# Side-chain choices in a minibinder for a DUF3109 protein

The target is a DUF3109 family protein from Ilumatobacter. Its binding site combines a helical surface rich in alanine and methionine with neighbouring loops and charged side chains.

Target sequence: MSDSGMNDSGANDPFIEIDRGDTVWRFEREFLTSNWTCLFGNGCKGILQEDATELNQGCCSLGAHFGDGPAGQNEAMQVQAYAAMLAPSNFQFFDAAHDPESTPGALSIYGDDGRTHTRVVDGACIFLNRPGFDGGEGCALHIAALESAESPTEWKPSVCWQLPLRIDWEEVDADTETATVRRWSRADWSTHGETMAWCCTERSDGGEAYSGSEQVIDSLRDELTALAGDEVYVELTRRLTN

Starting minibinder, 74 residues: MRAIVLAARLEKIEDGSFLKFVLKIIVEHILEKKRIELTEEAIEKLEEIAKRVGDPEIEEWWKKVSPELRKLIK

Modelled complex:
């Protein structure tokens, strides 16, 4: 590890390292400087075992899964709170979620009694507005956040707003850890990824997604800031523009 | 969005632990963002909901937040 960016300026290092004492942040340079962009509504082939372009579901086909343990349960309850702030004008499946017959005392937005993931309605996440909906196609939680001049990272499940970014945490010792921020790959979809027809973040597979007008570090500023904080994001930007 | 509408949605939640968590998030969102239309009627309804939770932590929390909510009405 003596090559921690001494004289090479880090230009060819596959990861940009930012040491913040307790956390050493590592960012995948090639992805952040790429022109990757989400193709939702513009030819995204989805995440199913067959080309799902005609379904127009993006990454929402299987619902959003919350994490394990207490953190995932808290996230499920947070999504309930934000869903309660949705309206028929921005949430196509508002009536399905407010069905008094299906969920005593709560919105009907979960796919199981354990609240491990969002409900799937007609083949995709209950929060996905379908093409032709007056309130706009796409995630209702995302749309509502923007209508409120707030960040989608506050409203959406973390798995949803973090995509295409993946963060790997590794404990180095009792007081120090590394956080590696990189693009998703098929492996991140678990066994499902092995048979997915298309993976938008892998260049050999989803190369057409690398067609955006901005670099990822700019287009995903909100997401990178939500993951690593303002100070790390500002330093990351400095490293990539020098 | 109006806080009275949010209160009506919260009233439908029967699970006390779930209601406790969701109530805190919604009220703290109202306080932080200050964009949601808020009336004394809405605050009174939220107070009724907080009492229904019946949790000492929520009672202490409500004592702290309700004056701040009332400042937003002007």

Every structure and every effect on binding described here comes from computation, with no experiment behind it. Each variant is built on the incumbent, the best design so far, and compared with it. Substitutions are always in the binder and carry forward only when their variant becomes the incumbent.

## The charged patches around target Glu154 and Arg115

Binder Lys33, in the second helix, rests against target Glu150 and forms a salt bridge with Glu154. Does arginine in place of Lys33 help or hurt? It hurts predicted binding. No reliable bound arrangement emerges, so contacts cannot explain the loss, but keeping the positive charge is evidently not enough.

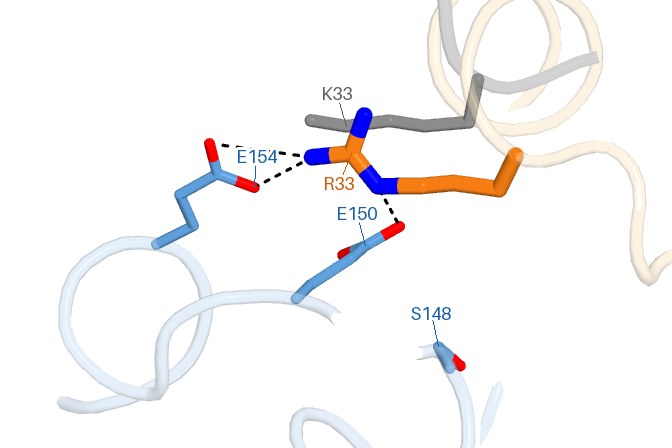
Arginine in place of Lys33 near target Ser148, Glu150 and Glu154, with the old side chain gray, the new one orange and target residues blue. In every panel, a dashed line is a polar contact in that particular model; some don't hold up in repeat predictions, and the text doesn't count them.

Binder Ser17 has no steady partner, while Phe18 lies against target Met77, Gln80, Ala106, Tyr110 and Arg115. Is binding enhanced by glutamate in place of both Ser17 and Phe18? Yes, predicted binding is enhanced, and this variant becomes the incumbent. Glu17 only grazes target Met77, whereas Glu18 hydrogen-bonds to Gln80 and forms a salt bridge with Arg115. Binder Arg9 also gains contact with target His98. The new charge pair is a plausible cause, although the two substitutions are not tested separately.

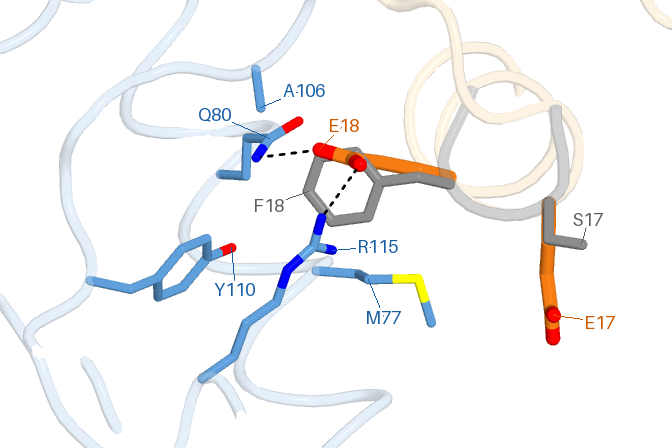
Glutamate in place of Ser17 and Phe18, with target Met77, Gln80, Tyr110 and Arg115.

Binder Arg9 hydrogen-bonds to the backbone of target Ala84 and Leu86 and leans on Phe94 and His98, while Glu18 holds target Gln80 and Arg115. Does lysine in place of Arg9, with arginine in place of Glu18, render the binder less effective? Yes, far less effective in the prediction. The binder docks differently, with Lys9 against target Met85 and Trp155, and Arg18 hydrogen-bonded to target His98. Lysine offers fewer hydrogen-bond donors, and Arg18 may be repelled by target Arg115, so either change could be responsible.

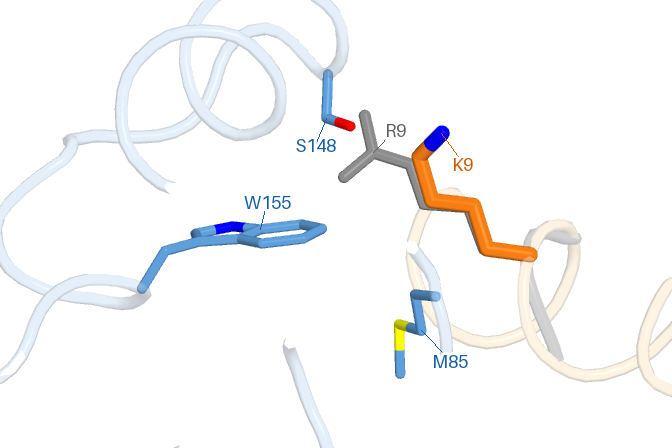
Lysine in place of Arg9 near target Met85, Ser148 and Trp155, with the old binder laid onto the new pose.

## The helical face and its rim

Binder Phe21 covers target Asn74, Met77 and Gln78, and Lys33 meets target Glu150 and Glu154. Is binding tighter or looser with arginine in place of Phe21 and serine in place of Lys33? It is predicted to be much looser, and the binder finds no convincing placement. Removing an aromatic surface and a salt bridge together may cost two supports, though their shares are unknown.

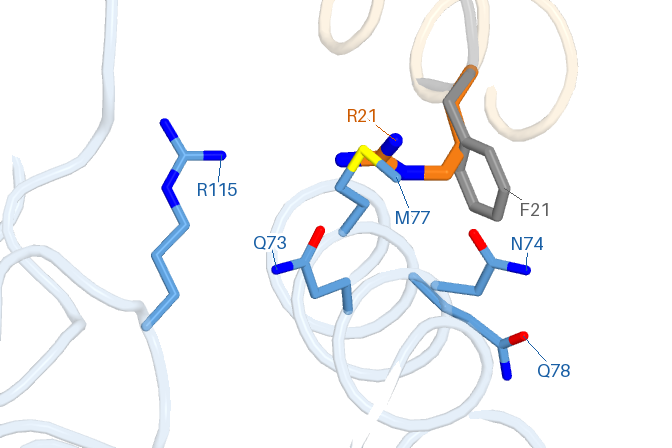
Arginine in place of Phe21 near target Asn74, Met77 and Gln78, with the variant laid onto the earlier design's pose.

At the start of the binder chain, Met1 sits against target Met85. Does tyrosine in place of Met1 help or hurt? It hurts modelled binding badly. Tyr1 touches target Met85, Leu86 and Ala87 and hydrogen-bonds to the Leu86 backbone. These contacts do not explain the loss, a reminder that touching more of the target need not improve a design.

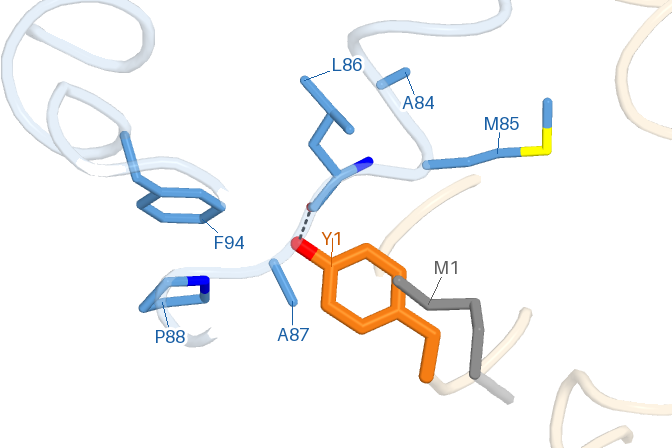
Tyrosine in place of Met1, with target Met85, Leu86 and Ala87.

Binder Val22 faces target Ala81. Is binding enhanced by tyrosine in place of Val22? No, predicted binding is greatly diminished. The complex has no dependable geometry. Alanine lets a neighbouring helix approach closely, and the space that suits valine probably cannot hold a phenol ring.

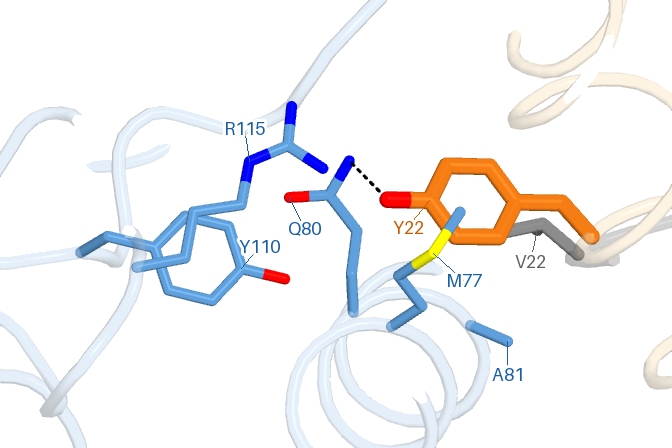
Tyrosine in place of Val22, with target Met77, Gln80 and Ala81.

One helical turn along, binder Ile26 lightly brushes target Ala81 and Ala84. Does tryptophan in place of Ile26 render the binder less effective? Yes, it is expected to bind far less effectively. Its position on the target becomes uncertain. Light contact need not mean spare room, and the indole may crowd the interface or the binder's own helices.

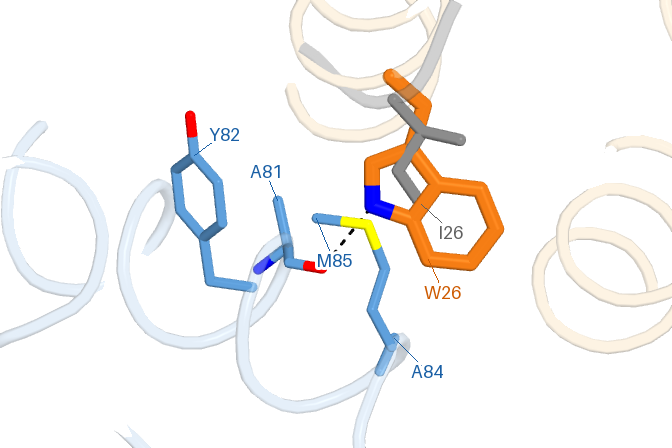
Tryptophan in place of Ile26, with target Ala81, Tyr82, Ala84 and Met85.

Binder His29 lies against target Met85 and hydrogen-bonds to Glu150, while binder Ile36 just reaches Met85. Is binding tighter or looser with valine in place of His29 and leucine in place of Ile36? Looser, by prediction. Val29 keeps the Met85 contact without the hydrogen bond, and Leu36 has no steady partner. Binder Lys33 gains a salt bridge to target Glu150, and binder Glu32 no longer sits near the like charge of target Glu154. Those apparent gains seem too small to offset the cost of one or both substitutions.

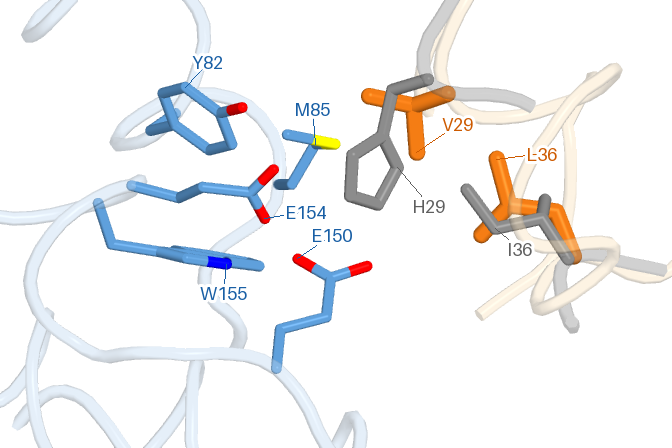
Valine in place of His29 and leucine in place of Ile36, with target Met85, Glu150 and Glu154.

The incumbent still has Met1 against target Met85. Does phenylalanine in place of Met1 help or hurt? It hurts, with a large fall in computed binding. Phe1 still touches Met85, so the contacts offer no explanation. Since both aromatic replacements fare poorly, this position may prefer a slender, flexible side chain.

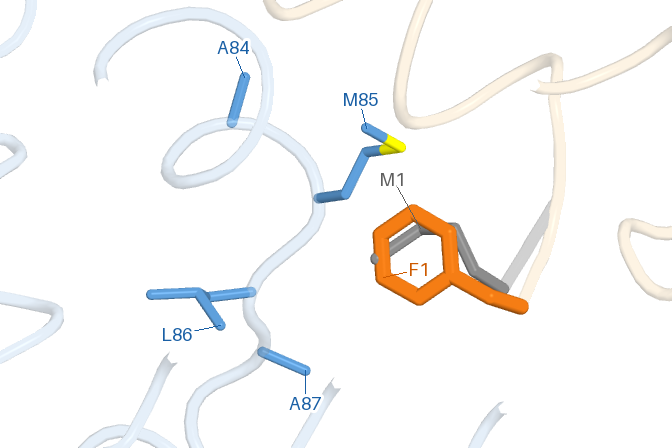
Phenylalanine in place of Met1, with target Ala84, Met85, Leu86 and Ala87.

## Beside target Met77 and Arg115

Binder Glu17 makes only glancing contact with target Met77. Is binding enhanced by aspartate in place of Glu17? No, predicted binding is essentially unaltered, and Glu17 stays. Asp17 skims the same residue, while binder Arg9 loses contact with target His98. Side-chain length probably matters little at so peripheral a position.

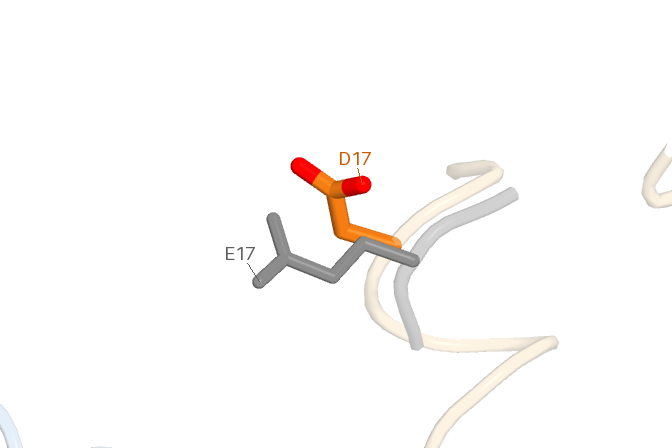
Aspartate in place of Glu17, with no target residue close enough to be drawn.

Binder Glu18 hydrogen-bonds to target Gln80 and pairs with Arg115. Does aspartate in place of Glu18 render the binder less effective? No, it is about equally effective in the model, and the incumbent stands. Asp18 gives up the Gln80 bond, touches target Met77 and keeps the salt bridge. This suggests that charge counts for more here than exact reach.

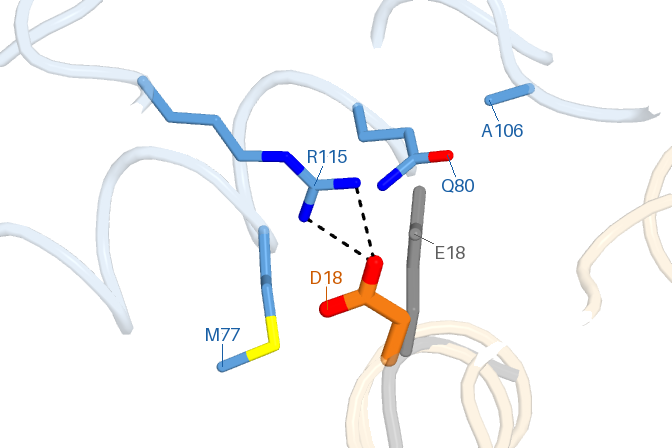
Aspartate in place of Glu18, with target Met77, Gln80, Ala106 and Arg115.

## The target loops at Gly105 and Ser148

Binder Ile13 shares a backbone-to-backbone hydrogen bond with target Gly105, and the incumbent's Arg35 only grazes target Ser148, Ala149 and Glu150. Is binding tighter or looser with methionine in place of both Ile13 and Arg35? The prediction is looser. Met13 rests on Gly105 without the hydrogen bond, Met35 hardly reaches Ser148, and binder Arg9 leaves target His98. The missing backbone bond may matter, but neither substitution is isolated.

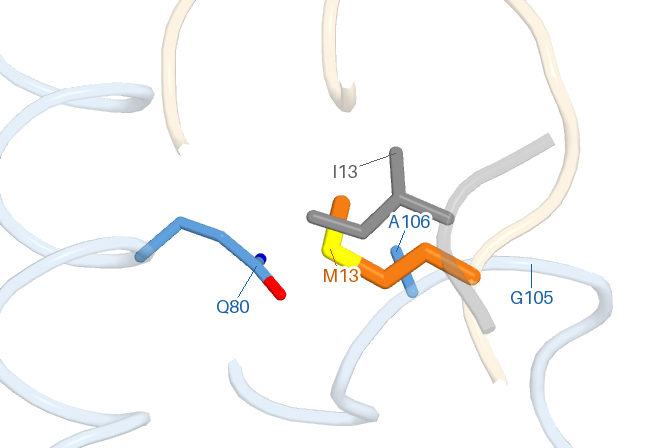
Methionine in place of Ile13, with target Gln80, Gly105 and Ala106.

Binder Arg35 thus remains in faint contact with target Ser148, Ala149 and Glu150. Does lysine in place of Arg35 help or hurt? It helps predicted binding, and lysine joins the two glutamates in the incumbent. Lys35 hydrogen-bonds to the backbone of target Ser148, perhaps because its compact charged tip fits the loop more readily. Binder Arg9 again loses target His98, so that contact appears dispensable.

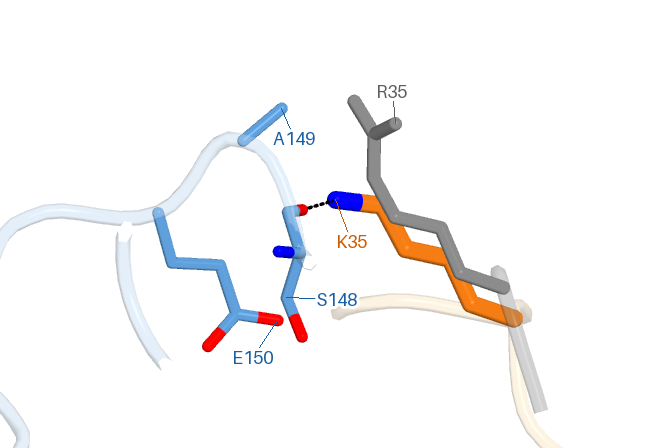
Lysine in place of Arg35, with target Ser148, Ala149 and Glu150.

## Around target Ala81 and Ala84

In this incumbent, Ile26 sits against target Ala81. Is binding enhanced by glycine in place of Ile26? No, modelled binding is sharply diminished. No trustworthy docking results. Glycine removes the hydrophobic side chain and tends to destabilize helices, and either effect could undermine this surface.

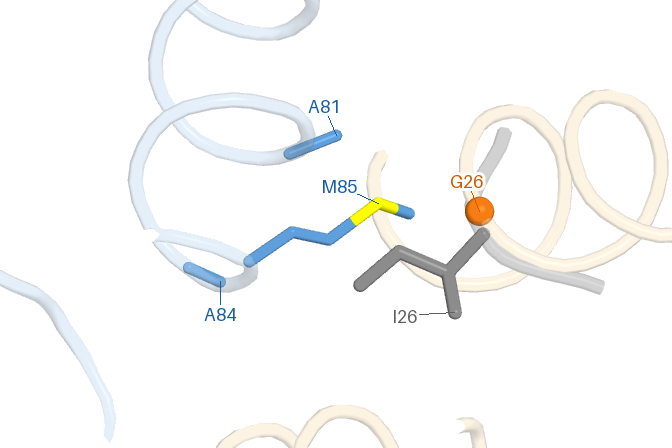
Glycine in place of Ile26, with target Ala81, Ala84 and Met85.

Binder Ile25 contacts target Gln78 and Ala81. Does valine in place of Ile25 render the binder less effective? No, it is predicted to be more effective, and the variant becomes the incumbent. Val25 meets target Ala81 and Tyr82, while binder Glu18 gains a hydrogen bond to target Tyr110 and nestles against Arg115. Trimming one carbon may let the helix settle into a better fit, with benefits two turns away.

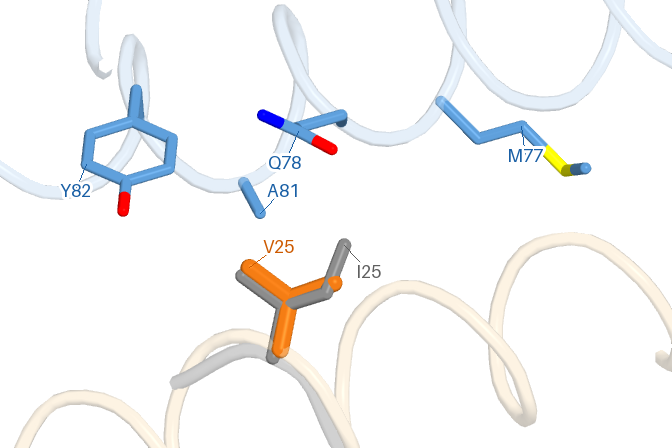
Valine in place of Ile25, with target Met77, Gln78, Ala81 and Tyr82.

Binder Arg9, in the first helix, hydrogen-bonds to the backbone of target Ala84 and Leu86 and lies along Ala84 and Phe94. Is binding tighter or looser with threonine in place of Arg9? Computed binding is looser. Thr9 only brushes target Ala84, His98, Ala106 and Leu107. Binder Asp15 also loses a salt bridge to target Arg115, and Glu18 loses its bond to target Tyr110 and its close fit against Arg115. Threonine is probably too short to reach the backbone carbonyls, and the disturbance seems to spread.

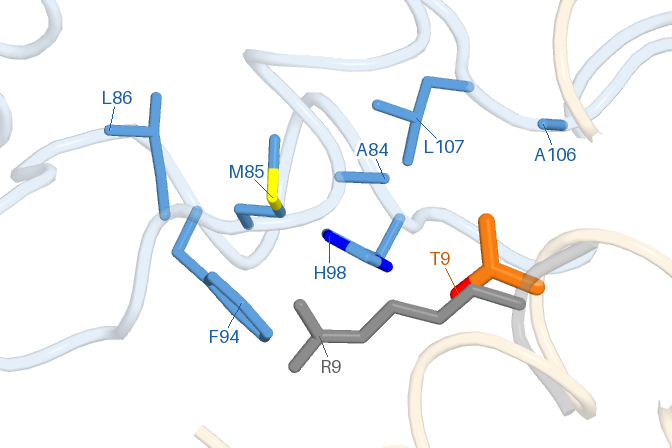
Threonine in place of Arg9, with target Ala84, Leu86, Phe94 and His98.

Binder Ile26 still rests on target Ala81. Does lysine in place of Ile26 help or hurt? It hurts predicted binding severely, leaving no well-defined complex. The likely cost is a charge confined against a nonpolar surface with nothing to pair with.

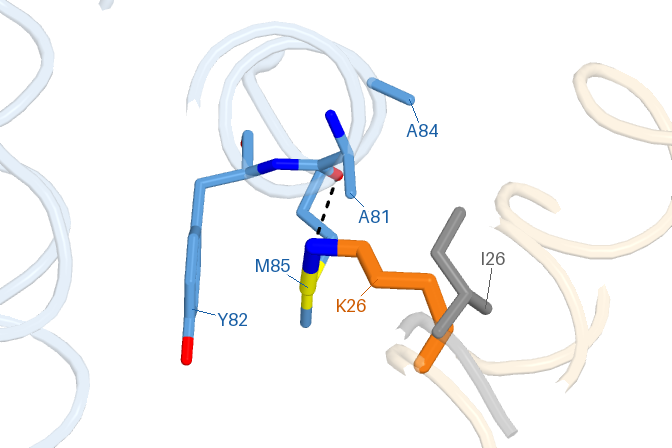
Lysine in place of Ile26, with target Ala81, Tyr82, Ala84 and Met85.

## The whole interface

The best design has glutamate in place of Ser17 and Phe18, valine in place of Ile25 and lysine in place of Arg35. It is predicted to bind far better than the start, and its interface is modelled with confidence.

Final sequence: MRAIVLAARLEKIEDGEELKFVLKVIVEHILEKKKIELTEEAIEKLEEIAKRVGDPEIEEWWKKVSPELRKLIK

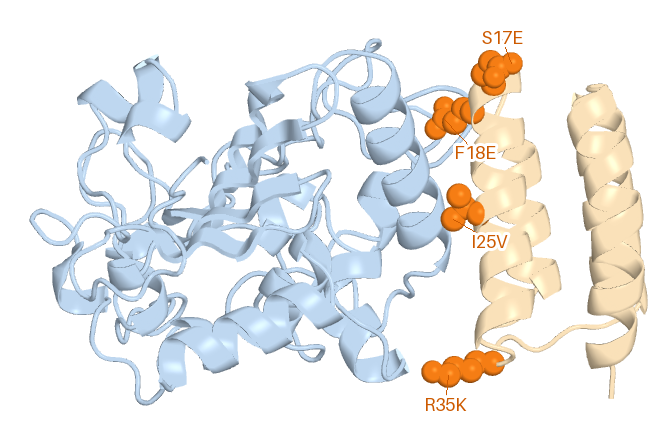
The final complex, with the target pale blue, the binder pale orange and the side chains that differ from the start as orange spheres.

The predictions favor a closely fitted hydrophobic centre. Binder Val22, Val25 and Ile26 supply branched aliphatic side chains around target Ala81, and the ring of Phe21 covers target Met77. Binder Met1, Leu6 and His29 gather around target Met85.

Around that centre, they favor specific polar partners. Binder position 9 suits arginine, which reaches the target backbone at Ala84 and Leu86, and position 18 suits either acidic residue, facing target Arg115. Lysine does better than arginine both at position 33, opposite target Glu154, and at position 35, beside target Ser148.

The predictions argue against aromatic rings at binder positions 1, 22 and 26, glycine or a positive charge at 26, and a short side chain at 9. Reversing the charge at 18 or replacing Phe21 or His29 also looks risky, though that evidence comes only from paired substitutions.